# Shaping a nanobody against a bacterial nicotinamidase

The starting design is a 121-residue nanobody that sits mainly on loops of the target, a bacterial nicotinamidase.

Target sequence: MGKDVKKALVIIDVQKDFCEGGVLPASDTFSLIEPLNDAINWCVKNDILCVFTRDWHPVNHASFIEFGGTWKPHCVQGSEGAEFAEGLFIPGHSLIIDIETDSNKLNTTYSAFENTNLESKLDRLGIKEIAAAGIATDYCVRATVLDALKYGFKCTVLTDMVRAIDVMEIDSIEALGEMEDTGAKLLTSEEWMNVS

Starting design: QVQLVETGGGSVQAGDSLTLSCAASERDFRRYDVGWYRQVPGKEREPVAALPWIGGIANYADSVEGRFTISRDNAKNTMYLRMSSLKPEDTAVYYCAAADPRITPGRFDYWGQGTQVTVSS

Modelled complex:
């Protein structure tokens, strides 16, 4: 009965380079850490899997300007910028998913599902539902949630635990609307923990 | 669909300055990463300068650092490459490029037709 519905919390790209002071920062990222840790601790107490995704690029990644891309080098394998944010709690049983680890240039992605083993690992563990948190609402969170829905997962976006780039002020509003229109639920972390 | 049109190319002497312009058709151009590339016949296109929307800090190829400046005027949907202290090895076709980083990470999607810059000794 209880083993038929398993959930995971997917914490997306909460890395130093995407936080305030990093190379590609979202806004208001320091305020994310303590609420994330509270949600992560709650997940541990309730046997809910925590998945941490991270950009984990080689020094010659195709997205970098010197290699014909658009971005400054960031989240380079082994660099300080690729480290998870200071103070983020990473439980010992967590799944870590490395994104864009190859220098191959033609199929860059924001999604934690694309060219990773995330879908197959979640499927083998019998996980049917995910909650998404992290950085950035309008980029990696959006792409990961849309892919999860395409794979048939039930998805909840934790609206208090996502942070956006918002080049245009409306970008996060549009991203959340798209995820909801595609089938995601939008709940605060407190609401999600109460219904779980 | 973004259309990019370069202007301002021409022939100059070594030591001269030249400014290239790139007009974009997109009304929300400030959302885009922008850059300049150049190509010498028989060689691959190479990056010259890029100006990402996040951070606003320009990046330059080593060969042009300190001599070239990329900038943009979002009100006019136009970017510029100001080239000073030009050398004969700067002779190339110059292309402007743009990408919407929300759609495809790390690649330029739109390219201009190119403008010739020729630097004589």
């Amino acid at each position: 009965m209880g083993k038929d519905v398993k959930k995971a919390l997917v914490i997306i790209d909460v890395q130093k380079d995407f936080c305030e002071g990093g190379v590609l920062p979202a806004s208001d990222t320091f305020s994310l850490i303590e609420p994330l840790n509270d949600a992560i601790n709650w997940c541990v107490k309730n046997d809910i899997l925590c998945v941490f995704t991270r950009d984990w690029h080689p020094v010659n990644h195709a997205s970098f300007i010197e290699f014909g891309g658009t971005w400054k080098p960031h989240c380079v394998q082994g660099s300080e910028g690729a480290e998870f944010a200071e103070g983020l709690f990473i439980p010992g049983h967590s799944l870590i998913i490395d994104i864009e680890t190859d220098s191959n240039k033609l199929n860059t992605t924001y999604s934690a599902f694309e060219n990773t083993n995330l879908e197959s690992k979640l499927d083998r563990l019998g996980i049917k539902e995910i909650a998404a948190a992290g950085i950035a609402t309008d980029y990696c969170v959006r792409a990961t949630v849309l892919d999860a829905l395409k794979y048939g997962f039930k998805c909840t976006v934790l609206t208090d635990m996502v942070r956006a780039i918002d080049v245009m002020e409306i970008d996060s509003i549009e991203a959340l609307g798209e995820m909801e229109d595609t089938g995601a639920k939008l709940l605060t972390s407190e609401e999600w923990m109460n219904v779980s | 669909q973004v259309q990019l049109v370069e202007t301002g190319g021409g022939s100059v002497q070594a030591g001269d300055s030249l400014t290239l312009s790139c007009a974009a058709s997109e009304r929300d151009f400030r959302r885009y990463d922008v850059g300049w590339y150049r190509q010498v016949p028989g060689k691959e296109r190479e990056p010259v300068a890029a100006l990402p929307w996040i951070g606003g800090i320009a990046n330059y190829a080593d060969s042009v650092e300190g001599r070239f400046t990329i900038s943009r005027d979002n009100a006019k949907n136009t970017m510029y490459l100001r080239m000073s202290s030009l050398k004969p090895e700067d002779t190339a076709v110059y292309y402007c490029a743009a990408a919407d980083p929300r759609i495809t990470p790390g690649r330029f999607d739109y390219w201009g037709q190119g403008t010739q810059v020729t630097v004589s000794s």

Numbering is sequential along each chain, with no antibody scheme. The binder's CDR1 reaches target Met168, Asp171 and Thr70, CDR2 lies against Trp71, Lys72, Tyr139, Ile165 and Val167, and CDR3 meets Thr70, Thr108 through Tyr110, and Tyr139.

All structures and outcomes are computed, not measured, with binding changes reflecting how a structure prediction model scores each variant's interface. Each candidate is compared with the template, the best design so far.

## Candidate 1

Problem: How does G106L, in CDR3, fare?

Solution: It ranks worse. Gly106 only grazes the target around Ser63, Thr70 and Trp71, and the leucine version cannot be placed reliably. A side chain may crowd this spot.

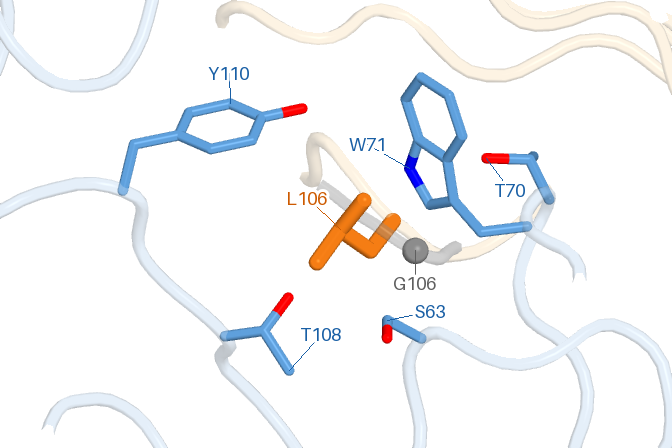
G106L near target Ser63, Thr70 and Trp71, with the old side chain gray, the new one orange and target residues blue. The close-ups each come from a single predicted structure, whose polar contacts are dashed; the text counts only contacts that most of the models share.

## Candidate 2

Problem: What does the CDR1 charge reversal R30E do?

Solution: Predicted affinity is higher, and this becomes the template. Arg30 rests on target Met168, whereas Glu30 finds no stable partner. Binder Arg107 gains packing against target Thr108, but the contacts offer no clear explanation.

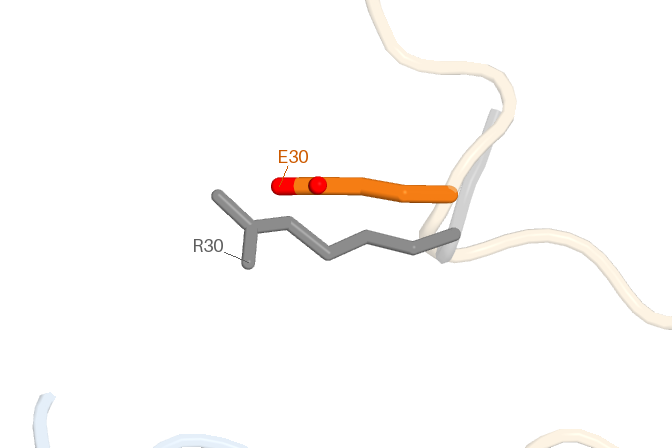
R30E, with the old binder overlaid on the new pose and no target residue near enough to draw.

## Candidate 3

Problem: How does the polar replacement G106N compare?

Solution: It is far inferior by the score. In this template, Gly106 hydrogen-bonds to target Thr70, backbone to backbone. Asparagine leaves the pose uncertain, suggesting that this close approach needs glycine's smallness or flexibility.

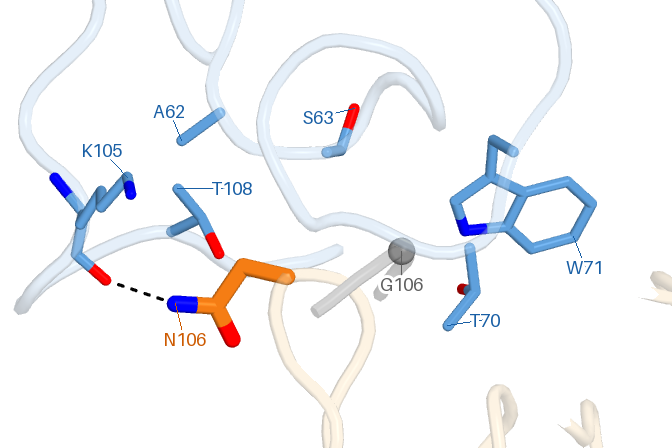
G106N near target Ser63, Thr70 and Trp71.

## Candidate 4

Problem: What follows from D33R+P105I, in CDR1 and CDR3?

Solution: Predicted affinity is much lower. Binder Asp33 hydrogen-bonds to target Thr70, while Pro105 nestles against target Trp71 and Thr108 through Tyr110. The candidate has no dependable pose, and either replacement could be responsible.

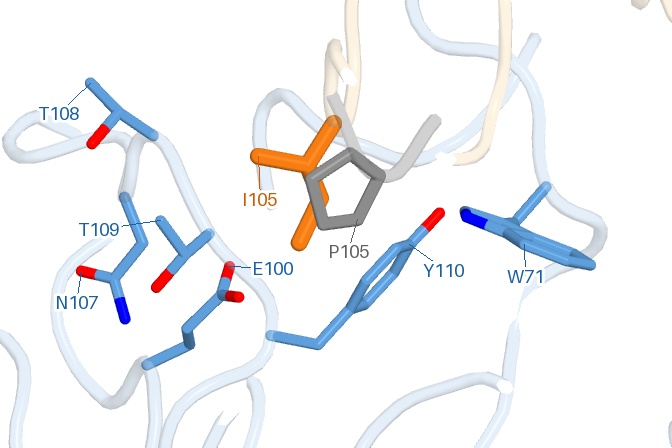
P105I near target Trp71, Thr108 and Tyr110.

## Candidate 5

Problem: How does P105R fare?

Solution: It ranks far worse. Proline supplies compact packing and a backbone hydrogen bond to target Thr108. With long, flexible arginine the binder's placement is uncertain, so the ring may help shape CDR3.

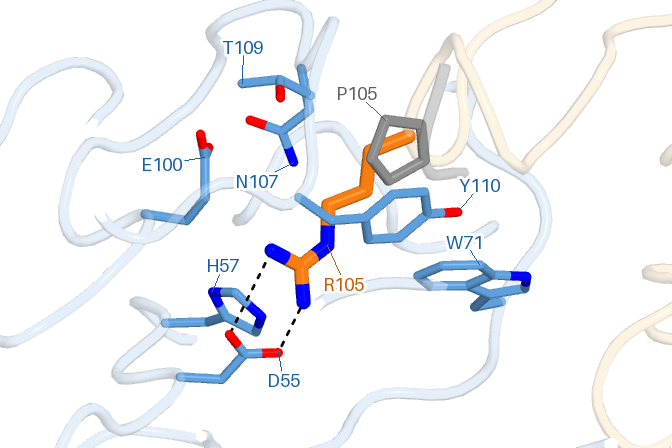
P105R near target Asp55, Trp71, Glu100 and Tyr110.

## Candidate 6

Problem: What is the effect of T104L, in CDR3?

Solution: It is computed to be strongly unfavorable. Binder Thr104 merely brushes target Thr108, yet leucine yields no trustworthy pose. So light a contact does not explain the loss.

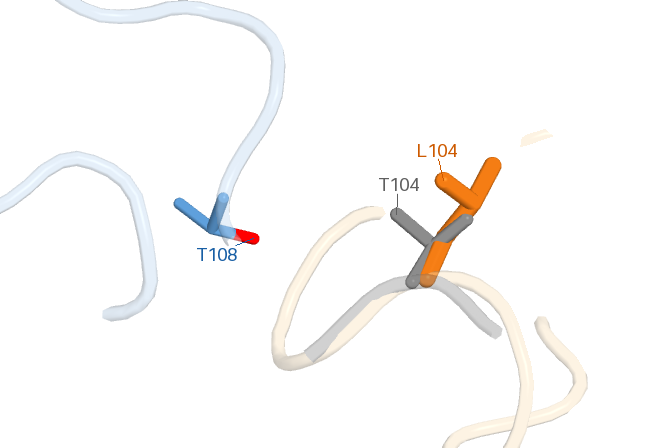
T104L beside target Thr108.

## Candidate 7

Problem: How does the CDR3 pair P101K+R107W compare?

Solution: It is inferior by the score. Binder Pro101 hydrogen-bonds through its backbone to target Tyr110, and Arg107 to target Thr108 and Leu106. The new pose is unreliable, and the two effects cannot be separated.

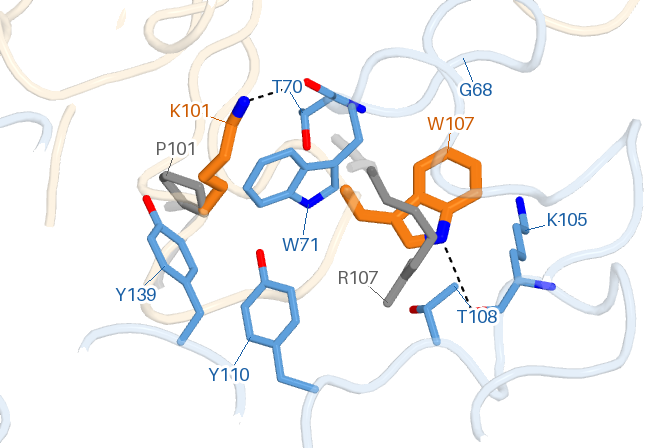
P101K+R107W near target Thr108, Tyr110 and Tyr139.

## Candidate 8

Problem: What does P52V do in CDR2?

Solution: It ranks better and joins R30E in the template. Valine, like proline, lies against target Thr70 and Trp71. Binder Glu30 now touches target Met168, Ile54 reaches Leu24, and Arg102 forms a salt bridge with Glu174, although Asp33 stops packing against Thr70. Removing proline's constraint may let the loops settle differently.

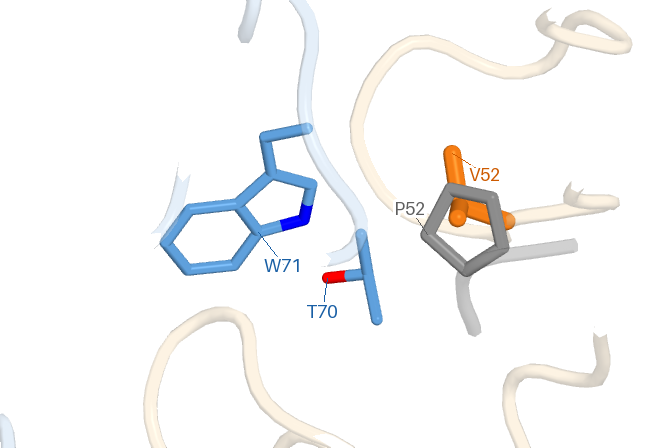
P52V beside target Thr70 and Trp71.

## Candidate 9

Problem: How does the aromatic replacement P101Y fare?

Solution: Predicted affinity is much lower. Pro101 holds target Tyr110 through its backbone, while tyrosine leaves the docking in doubt. Proline's rigidity may matter, and a bulky ring may fit poorly.

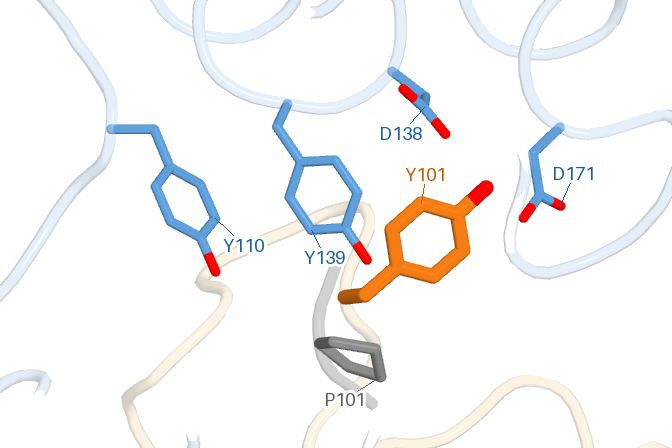
P101Y near target Tyr110, Asp138 and Tyr139.

## Candidate 10

Problem: What comes of W53L+F108L, in CDR2 and CDR3?

Solution: The pair is far superior by the score, and both replacements enter the template. Binder Leu53 keeps target Val167 but gives up tryptophan's contact with Met168. Leu108, like phenylalanine, rests on target Thr70. Binder Gly106 gains a hydrogen bond to Thr70, while Ile54 leaves target Trp71. Smaller hydrophobic side chains may allow closer seating, but neither can be credited alone.

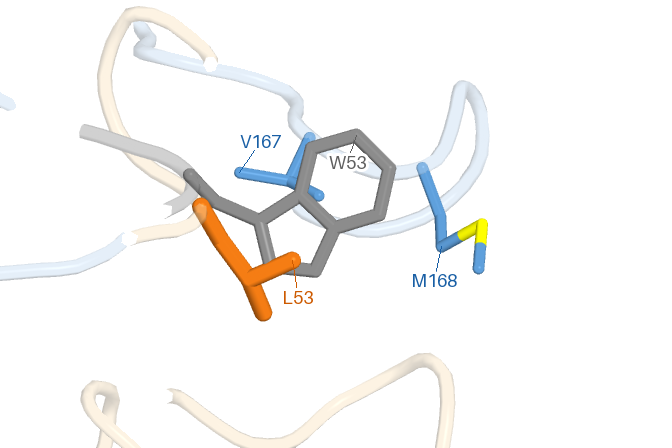
W53L beside target Val167 and Met168.

## Candidate 11

Problem: How does the small replacement P101T compare?

Solution: It is computed to be unfavorable. Threonine keeps the backbone bond to target Tyr110 and adds contact with Trp71, and binder Asp33 bonds to Thr70 and Trp71. However, framework Tyr37 and Asp62 lose hydrogen bonds to target Gly68 and Glu66, respectively. Without proline, the binder may shift at the framework's expense.

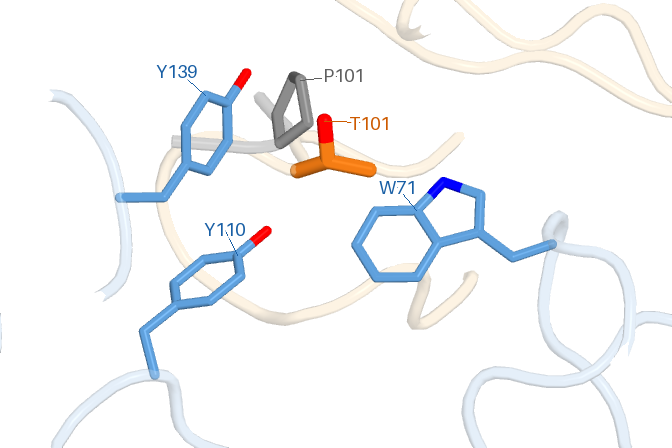
P101T near target Trp71, Tyr110 and Tyr139.

## Candidate 12

Problem: What happens with P105V?

Solution: It ranks worse. Valine retains target Trp71, Thr109 and Tyr110 but loses proline's packing and backbone bond at Thr108, against which binder Arg107 also stops packing. Similar size and hydrophobicity apparently cannot substitute for proline's shape.

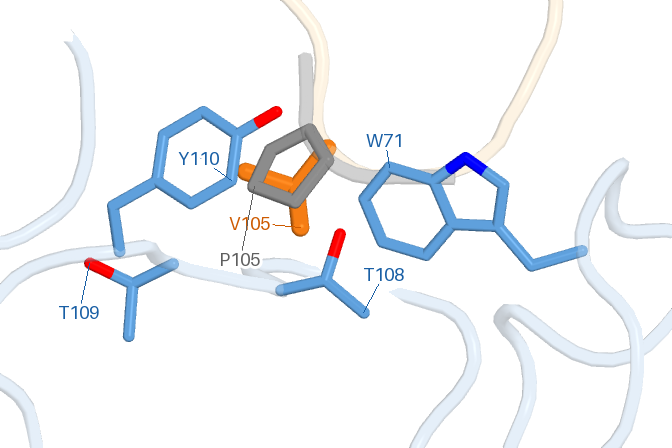
P105V among target Trp71, Thr108, Thr109 and Tyr110.

## Candidate 13

Problem: How does I57F+R102G, in CDR2 and CDR3, fare?

Solution: Predicted affinity is lower. Either side chain at binder position 57 only skims target Val23. Glycine loses Arg102's packing against target Tyr139 and its salt bridge to Glu174, a plausible cause that this pair cannot isolate.

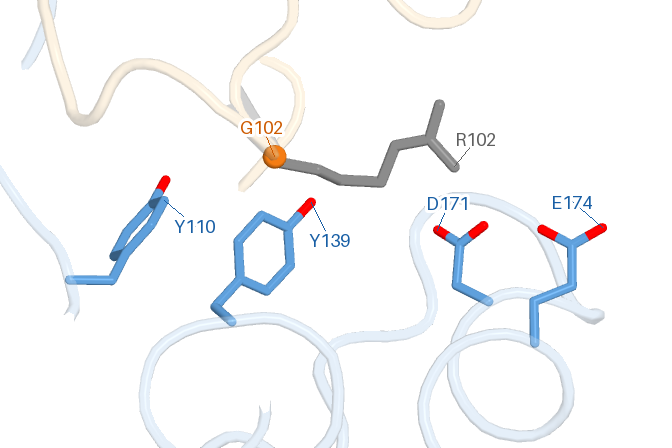
R102G near target Tyr139 and Glu174.

## Candidate 14

Problem: What does the CDR2 pair I54P+N59S do?

Solution: It is far inferior by the score. Pro54 keeps target Ile165 but loses isoleucine's hydrophobic contacts with Leu24 and Tyr139. Ser59 touches target Ile65, giving up asparagine's Lys72 contact and its hydrogen bond to the Thr70 backbone. Binder Gly106 also loses a bond to Thr70. Both shorter side chains may contribute.

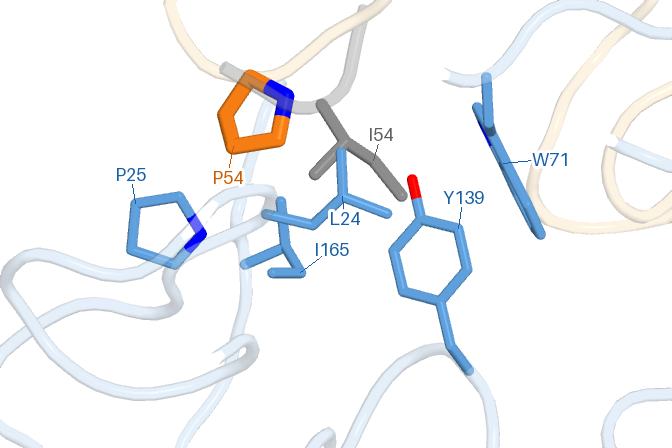
I54P near target Leu24, Tyr139 and Ile165.

## Candidate 15

Problem: How does R102L compare?

Solution: It ranks worse. Leucine preserves arginine's packing against target Tyr139 but cannot form the salt bridge to Glu174. This single replacement suggests that the positive charge itself is useful.

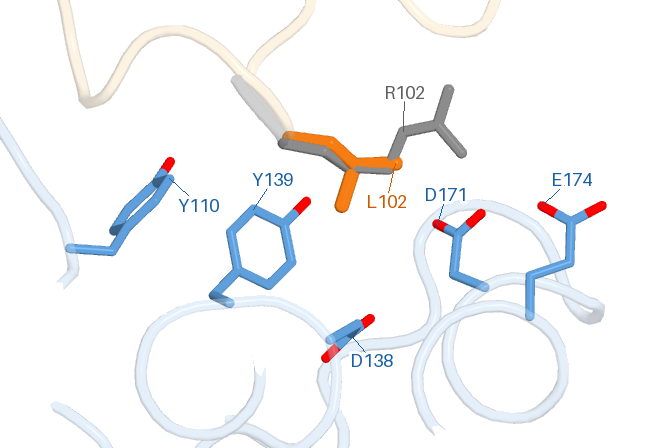
R102L near target Tyr139 and Glu174.

## Candidate 16

Problem: What is the effect of G106H?

Solution: It is computed to be strongly unfavorable. Histidine touches target Ser63 and Trp71, but glycine's hydrogen bonds to Thr70 disappear. Binder Pro105 loses target Trp71, and Arg107 its packing against Thr108. As with leucine and asparagine, a side chain seems to obstruct close approach.

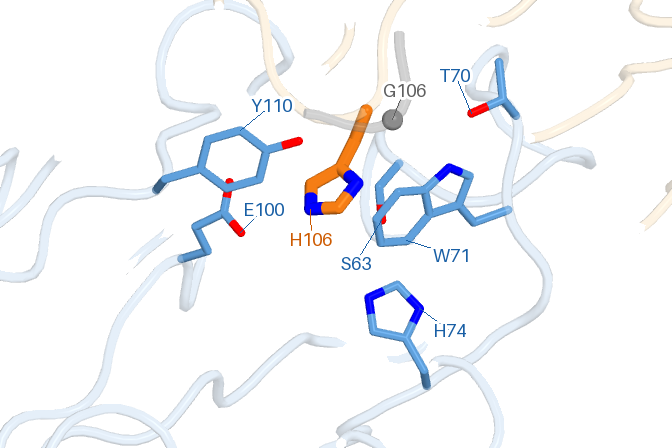
G106H near target Ser63, Thr70 and Trp71.

## Candidate 17

Problem: How does L53Y fare in CDR2?

Solution: Predicted affinity is much lower. Tyrosine keeps target Val167, adds Met168 and hydrogen-bonds to Asp171, but binder Ile54 loses target Leu24. Aromatic bulk may displace CDR2, consistent with the earlier gain when tryptophan was among the residues replaced.

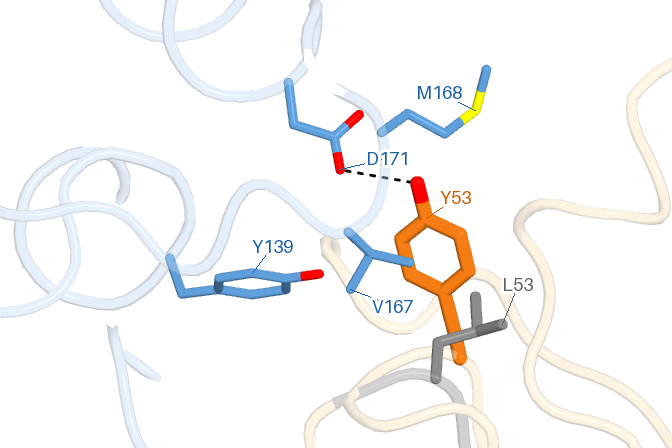
L53Y near target Val167, Met168 and Asp171.

## Candidate 18

Problem: What does P105R do in the present template?

Solution: It is inferior by the score. Arginine forms salt bridges with target Asp55 and Glu100 and retains Trp71, Thr109 and Tyr110. As with valine, however, proline's hold on Thr108 is lost, along with binder Arg107's packing there. The new charge pairs apparently do not compensate.

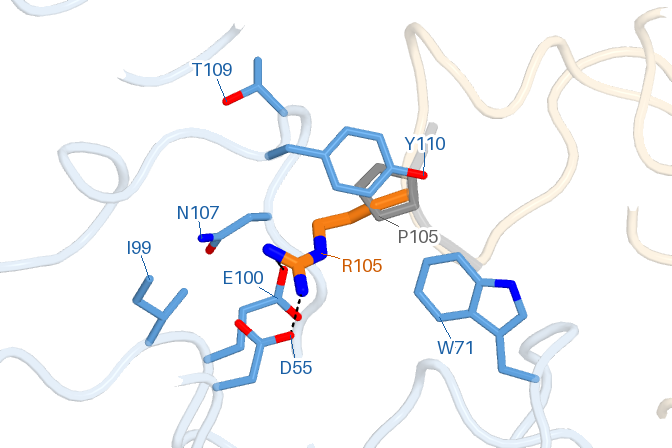
P105R near target Asp55, Trp71 and Glu100.

## The resulting design

The best design overall is candidate 10, carrying R30E+P52V+W53L+F108L. It ranks far better than the start, and its interface is predicted with confidence.

Final design: QVQLVETGGGSVQAGDSLTLSCAASERDFERYDVGWYRQVPGKEREPVAALVLIGGIANYADSVEGRFTISRDNAKNTMYLRMSSLKPEDTAVYYCAAADPRITPGRLDYWGQGTQVTVSS

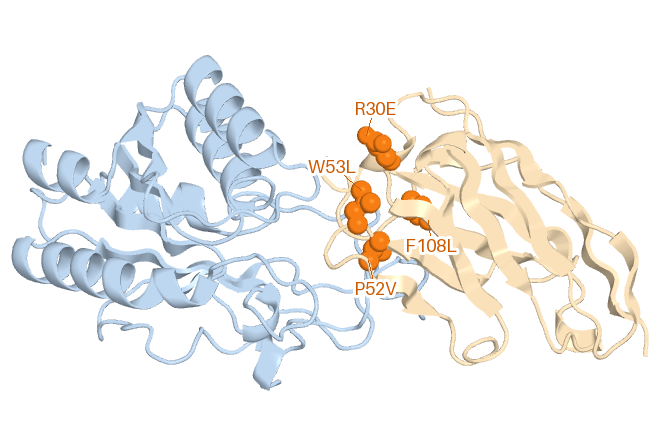
The final complex, with the target pale blue, the binder pale orange and side chains that differ from the start as orange spheres.

## What this target wants

The predictions favor a close fit around target Thr70 and Trp71. Binder Gly106 and Asn59 hydrogen-bond to Thr70, while Val52 and Leu108 provide modest hydrophobic packing and framework Tyr37 holds the backbone of target Gly68 and Gly69. Along target Thr108 through Tyr110, they favor proline at binder positions 101 and 105, supported by Arg107, and threonine over leucine at 104.

The target's hydrophobic patch of Leu24, Tyr139, Ile165 and Val167 appears to suit aliphatic side chains, here binder Leu53 and Ile54. Nearby, target Asp171 and Glu174 pair with binder Arg31, which is never varied, and Arg102. Even so, glutamate ranks above arginine at binder position 30.

The predictions argue against a side chain at binder position 106, aromatic bulk at 53, replacing either CDR3 proline, and removing the charge at 102. Added contacts, even salt bridges, tend to rank worse when they cost the existing fit.